Nanobody swaps against ribosomal protein uL23

Target, bacterial large ribosomal subunit protein uL23: MDARDILIRPLITERTTELMAEGKYVFVVAKAANKIEISKAVSDIFKVKVESVNTVNVLGKVKRMGRSIGKRSDYKKAIVKLAAGETIEFFEA

Starting nanobody, numbered sequentially rather than by an antibody scheme: EVQLVESGGGLVQAGESLRLSCAASGSTAGIYRYGWYRQPPGKQREGVAAIYDGGYIMYAESVKGRFAISKANAKNTVYLQMNSLRPEDTAVYYCKVKTKTGSYWGQGTQVTVSS

This is the structural model for those sequences.
Amino acid sequence: MDARDILIRPLITERTTELMAEGKYVFVVAKAANKIEISKAVSDIFKVKVESVNTVNVLGKVKRMGRSIGKRSDYKKAIVKLAAGETIEFFEA
Amino acid sequence: EVQLVESGGGLVQAGESLRLSCAASGSTAGIYRYGWYRQPPGKQREGVAAIYDGGYIMYAESVKGRFAISKANAKNTVYLQMNSLRPEDTAVYYCKVKTKTGSYWGQGTQVTVSS
Repeated sequence: MDARDILIRPLITERTTELMAEGKYVFVVAKAANKIEISKAVSDIFKVKVESVNTVNVLGKVKRMGRSIGKRSDYKKAIVKLAAGETIEFFEA
Repeated sequence: EVQLVESGGGLVQAGESLRLSCAASGSTAGIYRYGWYRQPPGKQREGVAAIYDGGYIMYAESVKGRFAISKANAKNTVYLQMNSLRPEDTAVYYCKVKTKTGSYWGQGTQVTVSS
């Protein structure tokens, strides 16, 4: 699987921004991607050493909107811990 | 050392398009990230788009769907296609590249979008 197919986008929230201070970076990743593939993709793309990867499957929430029911898509996120001294530059403040 | 030259800026009307170019020269073999940043009048410089070696692309939320970054590897040139321009896109646009040893910035090119 190509690295650009593995890493979909960074996940930037108030919570994940706090994690960056701990050297942890969160990405939305391909559902089929495993920890080894994610680690290699991050290392290859950002030219950083990856210490560990944890993944979480996030189920889409079911929302009732008047007379209809909607569901957001499921997604997989990866929490990537970089080796000490490594950082990744994102755009979000 | 890497030298960057931006071009393609100018004055346009809202809704029009511009294409920025950034040509890299010098020690370009180590470049793994090309990026576009902008500094609106009276504001801090902010990221716009980036393309990594291997094709991974990132956009600022404010430009998604309107701007497209691309790279011509043989020319060491990165482009920013800016469509559906708005007055709030008015800024000096900067090219930035990263190597393992450092970052390099271009001189900036002015983009002005009038209503």

All structures and outcomes here come from computed predictions, not measurements.

1. The first candidate is p.Tyr52Pro in CDR2, where the tyrosine rests against the target's helical Ile45 and Phe46. Predicted affinity drops sharply, so the starting design remains the template, the best design so far. No reliable bound arrangement emerges. Proline removes the aromatic ring and constrains the backbone, and either could be responsible.

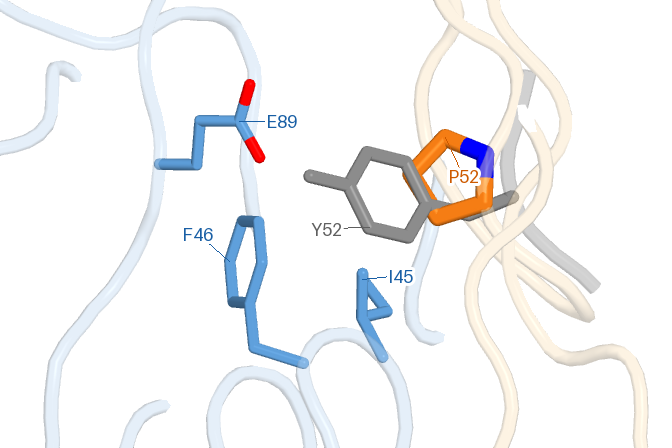
p.Tyr52Pro laid onto the earlier pose, with the old side chain gray, the new one orange, and target Ile45, Phe46 and Glu89 blue. Only one of the repeated predictions is pictured each time, with dashes for its possible hydrogen bonds; the discussion ignores those that don't recur across predictions.

2. With p.Tyr52Asn, a small amide replaces that same ring beside target Ile45 and Phe46. This is expected to leave the nanobody less able to bind. Its placement becomes uncertain, plausibly because asparagine covers two hydrophobic side chains poorly.

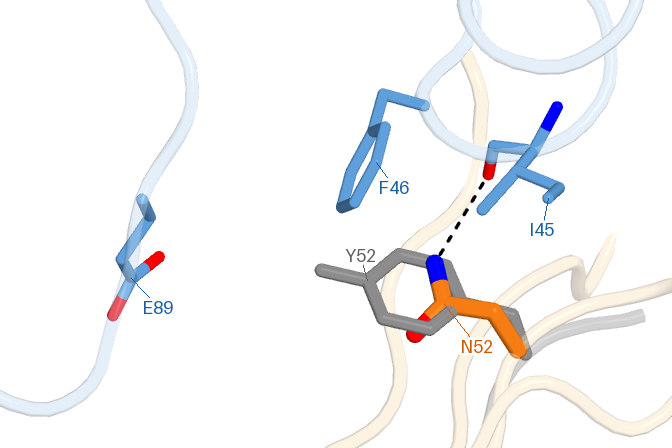
p.Tyr52Asn with target Ile45, Phe46 and Glu89.

3. The swap p.Ile57Leu changes a CDR2 residue with no consistent target contact. The variant is a stronger predicted binder and becomes the template. Leu57 makes no steady contact either, but binder Tyr37 now packs against target Glu89 and binder Met58 against target Phe46, while binder Lys98 loses its salt bridge to that glutamate. The benefit looks indirect, perhaps a shift in neighbouring residues.

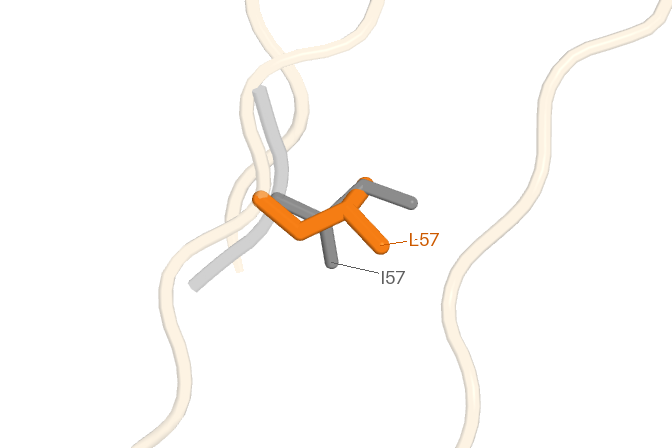
p.Ile57Leu, with no target residue near enough to draw.

4. In CDR2, p.Tyr56Ile replaces a ring touching target Arg4, Leu7, Ile45 and Phe46. The affinity prediction goes down. Isoleucine keeps the three hydrophobic partners but misses target Arg4, suggesting that it has suitable chemistry without tyrosine's reach.

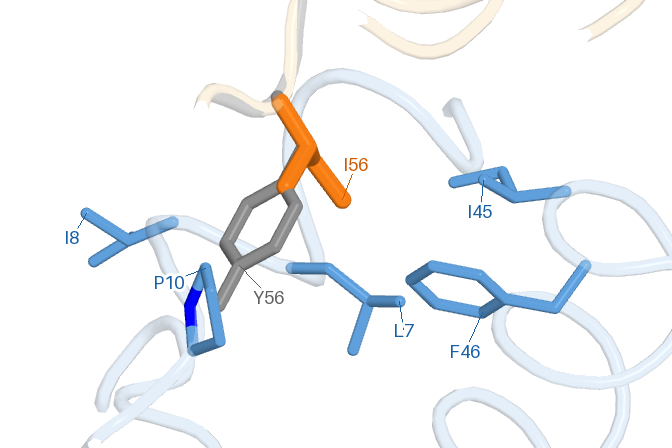
p.Tyr56Ile, with the old binder laid onto the new pose beside target Leu7, Pro10, Ile45 and Phe46.

5. Next is p.Gly54Ser, at a CDR2 glycine that only grazes target Arg4. The nanobody is predicted to be better able to bind, and Ser54 joins the template. Its backbone hydrogen-bonds to target Arg4, and binder Asp53 gains a salt bridge with target Lys47. Serine is less flexible than glycine and may settle the loop in a shape that suits both contacts.

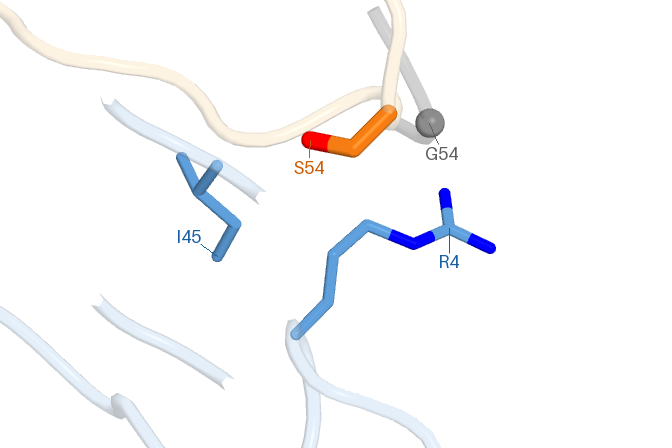
p.Gly54Ser with target Arg4 and Ile45.

6. In CDR1, p.Arg33Ile changes an arginine that forms a salt bridge with target Glu89. This variant is modelled as a far weaker binder than the template, and it cannot be placed with confidence. The lost charge may contribute, but so may putting a branched hydrophobic side chain near a carboxylate.

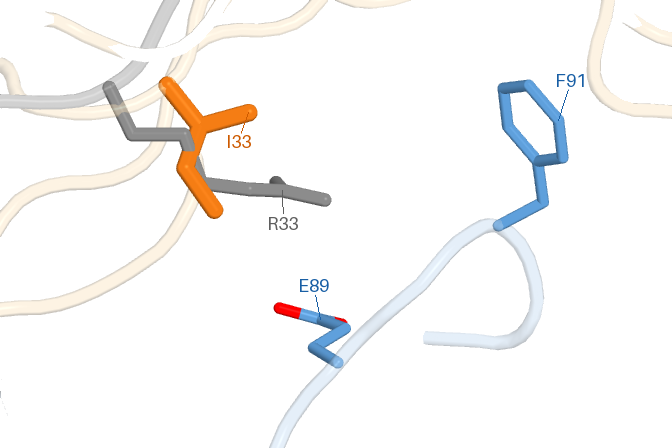
p.Arg33Ile with target Glu89 and Phe91.

7. The candidate p.Tyr56Asn puts an amide where the ring meets target Arg4, Leu7, Ile45 and Phe46. Computed affinity falls a long way. Asn56 touches target Arg4 and hydrogen-bonds to the backbone of target Leu7, but leaves the other two partners. Binder Asp53 loses its salt bridge, Ser54 its hydrogen bond, and Met58 its contact with target Phe46. One new polar bond apparently cannot replace broad hydrophobic packing.

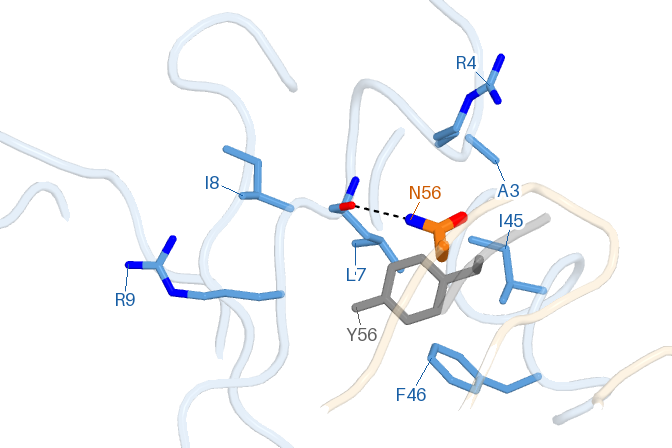
p.Tyr56Asn with target residues including Arg4, Leu7, Ile45 and Phe46.

8. With p.Tyr56Leu, an aliphatic side chain replaces the same ring on target Arg4, Leu7, Ile45 and Phe46. The nanobody is expected to bind less well. Leu56 sits against target Arg9, Pro10 and Phe46. Binder Ser54 trades its hydrogen bond for packing on target Ile45, and binder Asp53 loses its salt bridge. As with isoleucine, hydrophobicity alone seems insufficient.

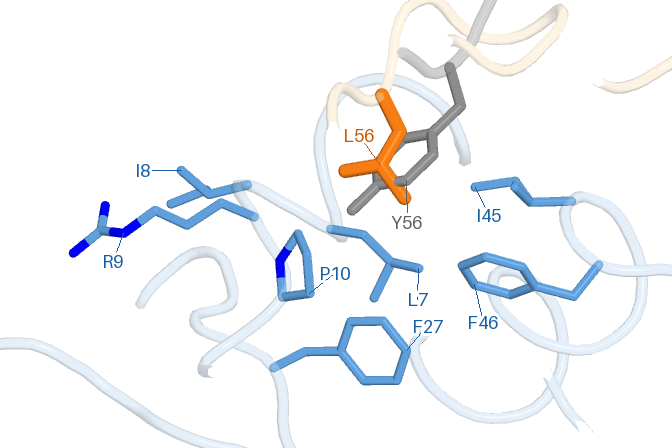
p.Tyr56Leu with target residues including Arg9, Pro10, Ile45 and Phe46.

9. The swap p.Tyr32Trp enlarges a CDR1 ring that lies against target Lys47. This variant is a stronger predicted binder than the template and replaces it. Trp32 keeps the lysine contact and also reaches target Phe46, so the larger indole probably helps by covering more of the hydrophobic patch.

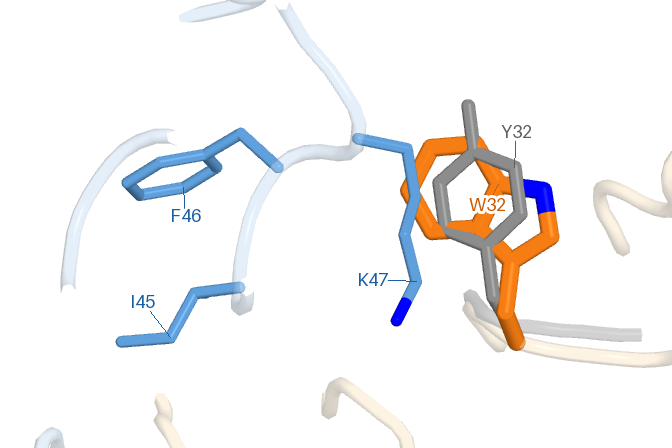
p.Tyr32Trp with target Ile45, Phe46 and Lys47.

10. Next, p.Tyr56Gly removes the side chain that, in this template, contacts target Leu7, Ile45 and Phe46. Predicted affinity is down by a wide margin. The nanobody docks differently, with a backbone-to-backbone hydrogen bond between its Gly56 and target Ile12. That suggests the ring helps hold the original orientation.

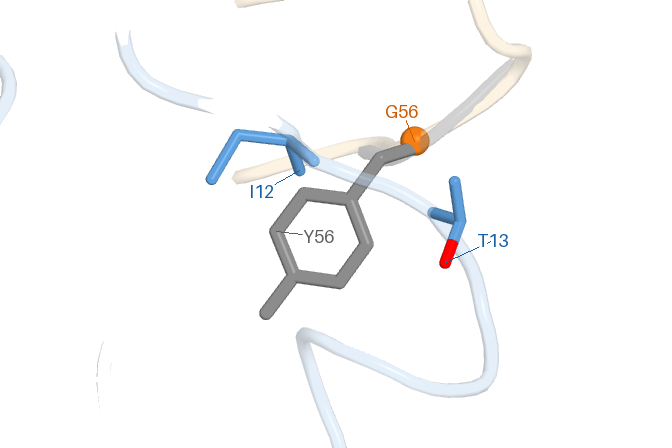
p.Tyr56Gly, with the old binder laid onto the new pose beside target Ile12 and Thr13.

11. The candidate p.Gly55Leu/p.Tyr56Ser/p.Tyr59Trp alters CDR2, where Gly55 brushes target Arg4, Tyr56 lies on target Leu7, Ile45 and Phe46, and Tyr59 just reaches target Phe91. It is predicted to leave the nanobody much less able to bind. In a changed pose, Leu55 meets target Leu7, Arg9, Pro10, Phe27 and Phe46, while Ser56 skims target Pro10. Trp59 hydrogen-bonds to the backbone of target Phe90 and rests on target Phe91 and Glu92. Losing Tyr56 is a plausible cause, given the single swaps there, though the three effects cannot be separated.

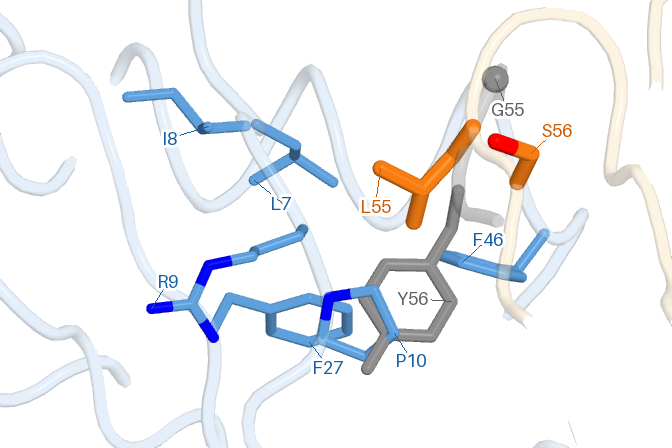
p.Gly55Leu/p.Tyr56Ser, with the old binder laid onto the new pose beside target Leu7, Arg9, Pro10, Phe27 and Phe46.

12. In p.Arg33Asn/p.Tyr52His/p.Asp53Asn, the outgoing arginine pairs with target Glu89, the tyrosine covers target Ile45 and Phe46, and the aspartate pairs with target Lys47. The variant is a far weaker predicted binder than the template, with no dependable docking. Two salt bridges are removed and the ring becomes smaller and more polar, any of which could matter.

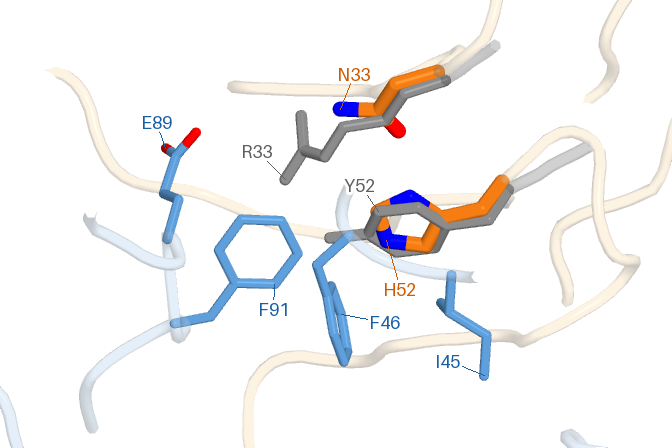
p.Arg33Asn/p.Tyr52His laid onto the earlier pose, with target Ile45, Phe46, Glu89 and Phe91.

13. In CDR3, p.Gly102Asn adds a side chain at a position without a lasting target contact. The affinity prediction drops steeply. Asn102 also finds no steady partner, while binder Tyr37 stops packing against target Glu89 and binder Met58 against target Phe46. The loop may need glycine's flexibility, but the contacts alone do not explain so large a fall.

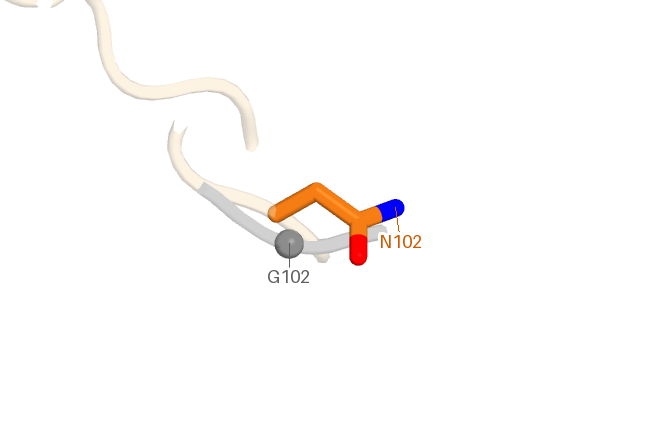
p.Gly102Asn, with no target residue within drawing range.

14. The swap p.Tyr52Lys puts a positive charge where the ring touches target Ile45 and Phe46. The nanobody is expected to be far less able to bind, and no convincing complex appears. Like proline and asparagine, lysine lacks the flat hydrophobic face this site seems to prefer.

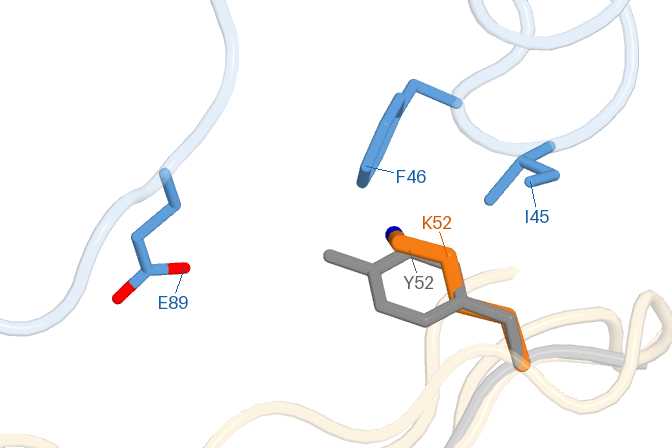
p.Tyr52Lys laid onto the earlier pose, with target Ile45, Phe46 and Glu89.

15. The candidate p.Arg33Gln/p.Tyr52Phe/p.Ser103Asp changes the arginine paired with target Glu89, the ring on target Ile45 and Phe46, and a CDR3 serine with no regular partner. It is a stronger predicted binder, and all three swaps enter the template. Phe52 keeps both hydrophobic contacts, while Gln33 and Asp103 make no steady ones. Binder Glu61 gains a backbone-to-backbone hydrogen bond with target Glu92, although binder Met58 leaves target Pro10 and binder Lys96 loses its salt bridge with target Glu89. No single swap can take the credit, but the tyrosine hydroxyl and the salt bridges to that glutamate appear dispensable in this combination.

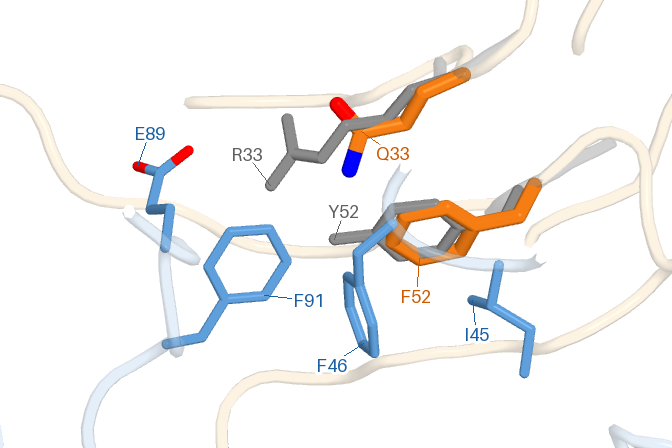
p.Arg33Gln/p.Tyr52Phe with target Ile45, Phe46, Glu89 and Phe91.

16. In CDR1, p.Tyr34Trp enlarges a residue with no persistent target contact. Predicted affinity is about flat, so the template keeps Tyr34. Trp34 does not steadily engage the target either, which probably explains why the extra ring surface makes little difference.

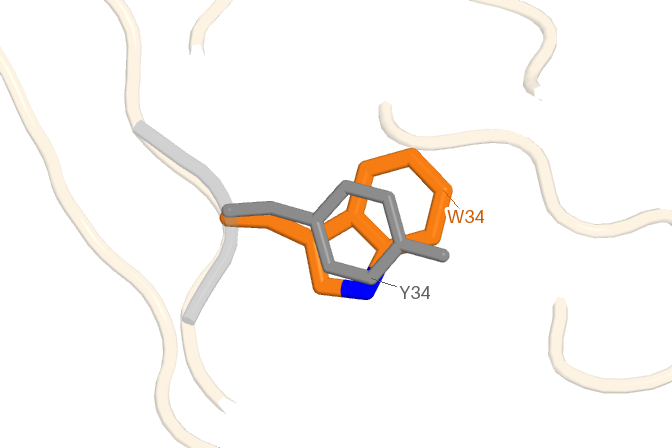
p.Tyr34Trp, with no target residue close enough to show.

The best design overall is candidate 15: EVQLVESGGGLVQAGESLRLSCAASGSTAGIWQYGWYRQPPGKQREGVAAIFDSGYLMYAESVKGRFAISKANAKNTVYLQMNSLRPEDTAVYYCKVKTKTGDYWGQGTQVTVSS

It carries p.Tyr32Trp/p.Arg33Gln/p.Tyr52Phe/p.Gly54Ser/p.Ile57Leu/p.Ser103Asp. It is predicted to bind far better than the starting nanobody, and its interface is modelled with confidence.

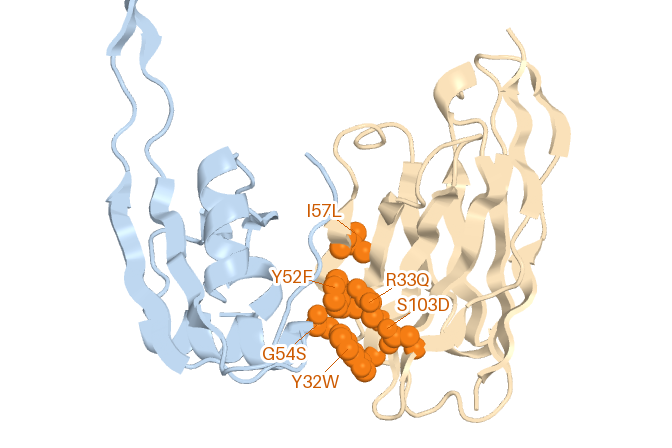
The final complex, with the target pale blue, the binder pale orange and side chains that differ from the start as orange spheres.

The predictions favor aromatic cover over target Ile45 and Phe46. On the binder, that means phenylalanine or tyrosine at 52, tryptophan at 32 spanning target Phe46 and Lys47, and tyrosine at 56 extending to target Arg4 and Leu7. Binder Tyr37, Ala50 and Met58 supply further packing around target Phe91, though none of them was varied.

Polar contacts complete the favored interface. Binder Asp53 pairs with target Lys47, binder Tyr37 hydrogen-bonds to target Glu89, and the backbones of binder Ser54 and Glu61 bond to target Arg4 and Glu92, respectively. Binder Leu57 and Gly102 are preferred over the alternatives tried, apparently for indirect reasons.

In the binder, the predictions argue against non-aromatic residues at 52, isoleucine at 33 and asparagine at 102. They also disfavor every replacement tried for Tyr56, with aliphatic side chains costing less than small or polar ones.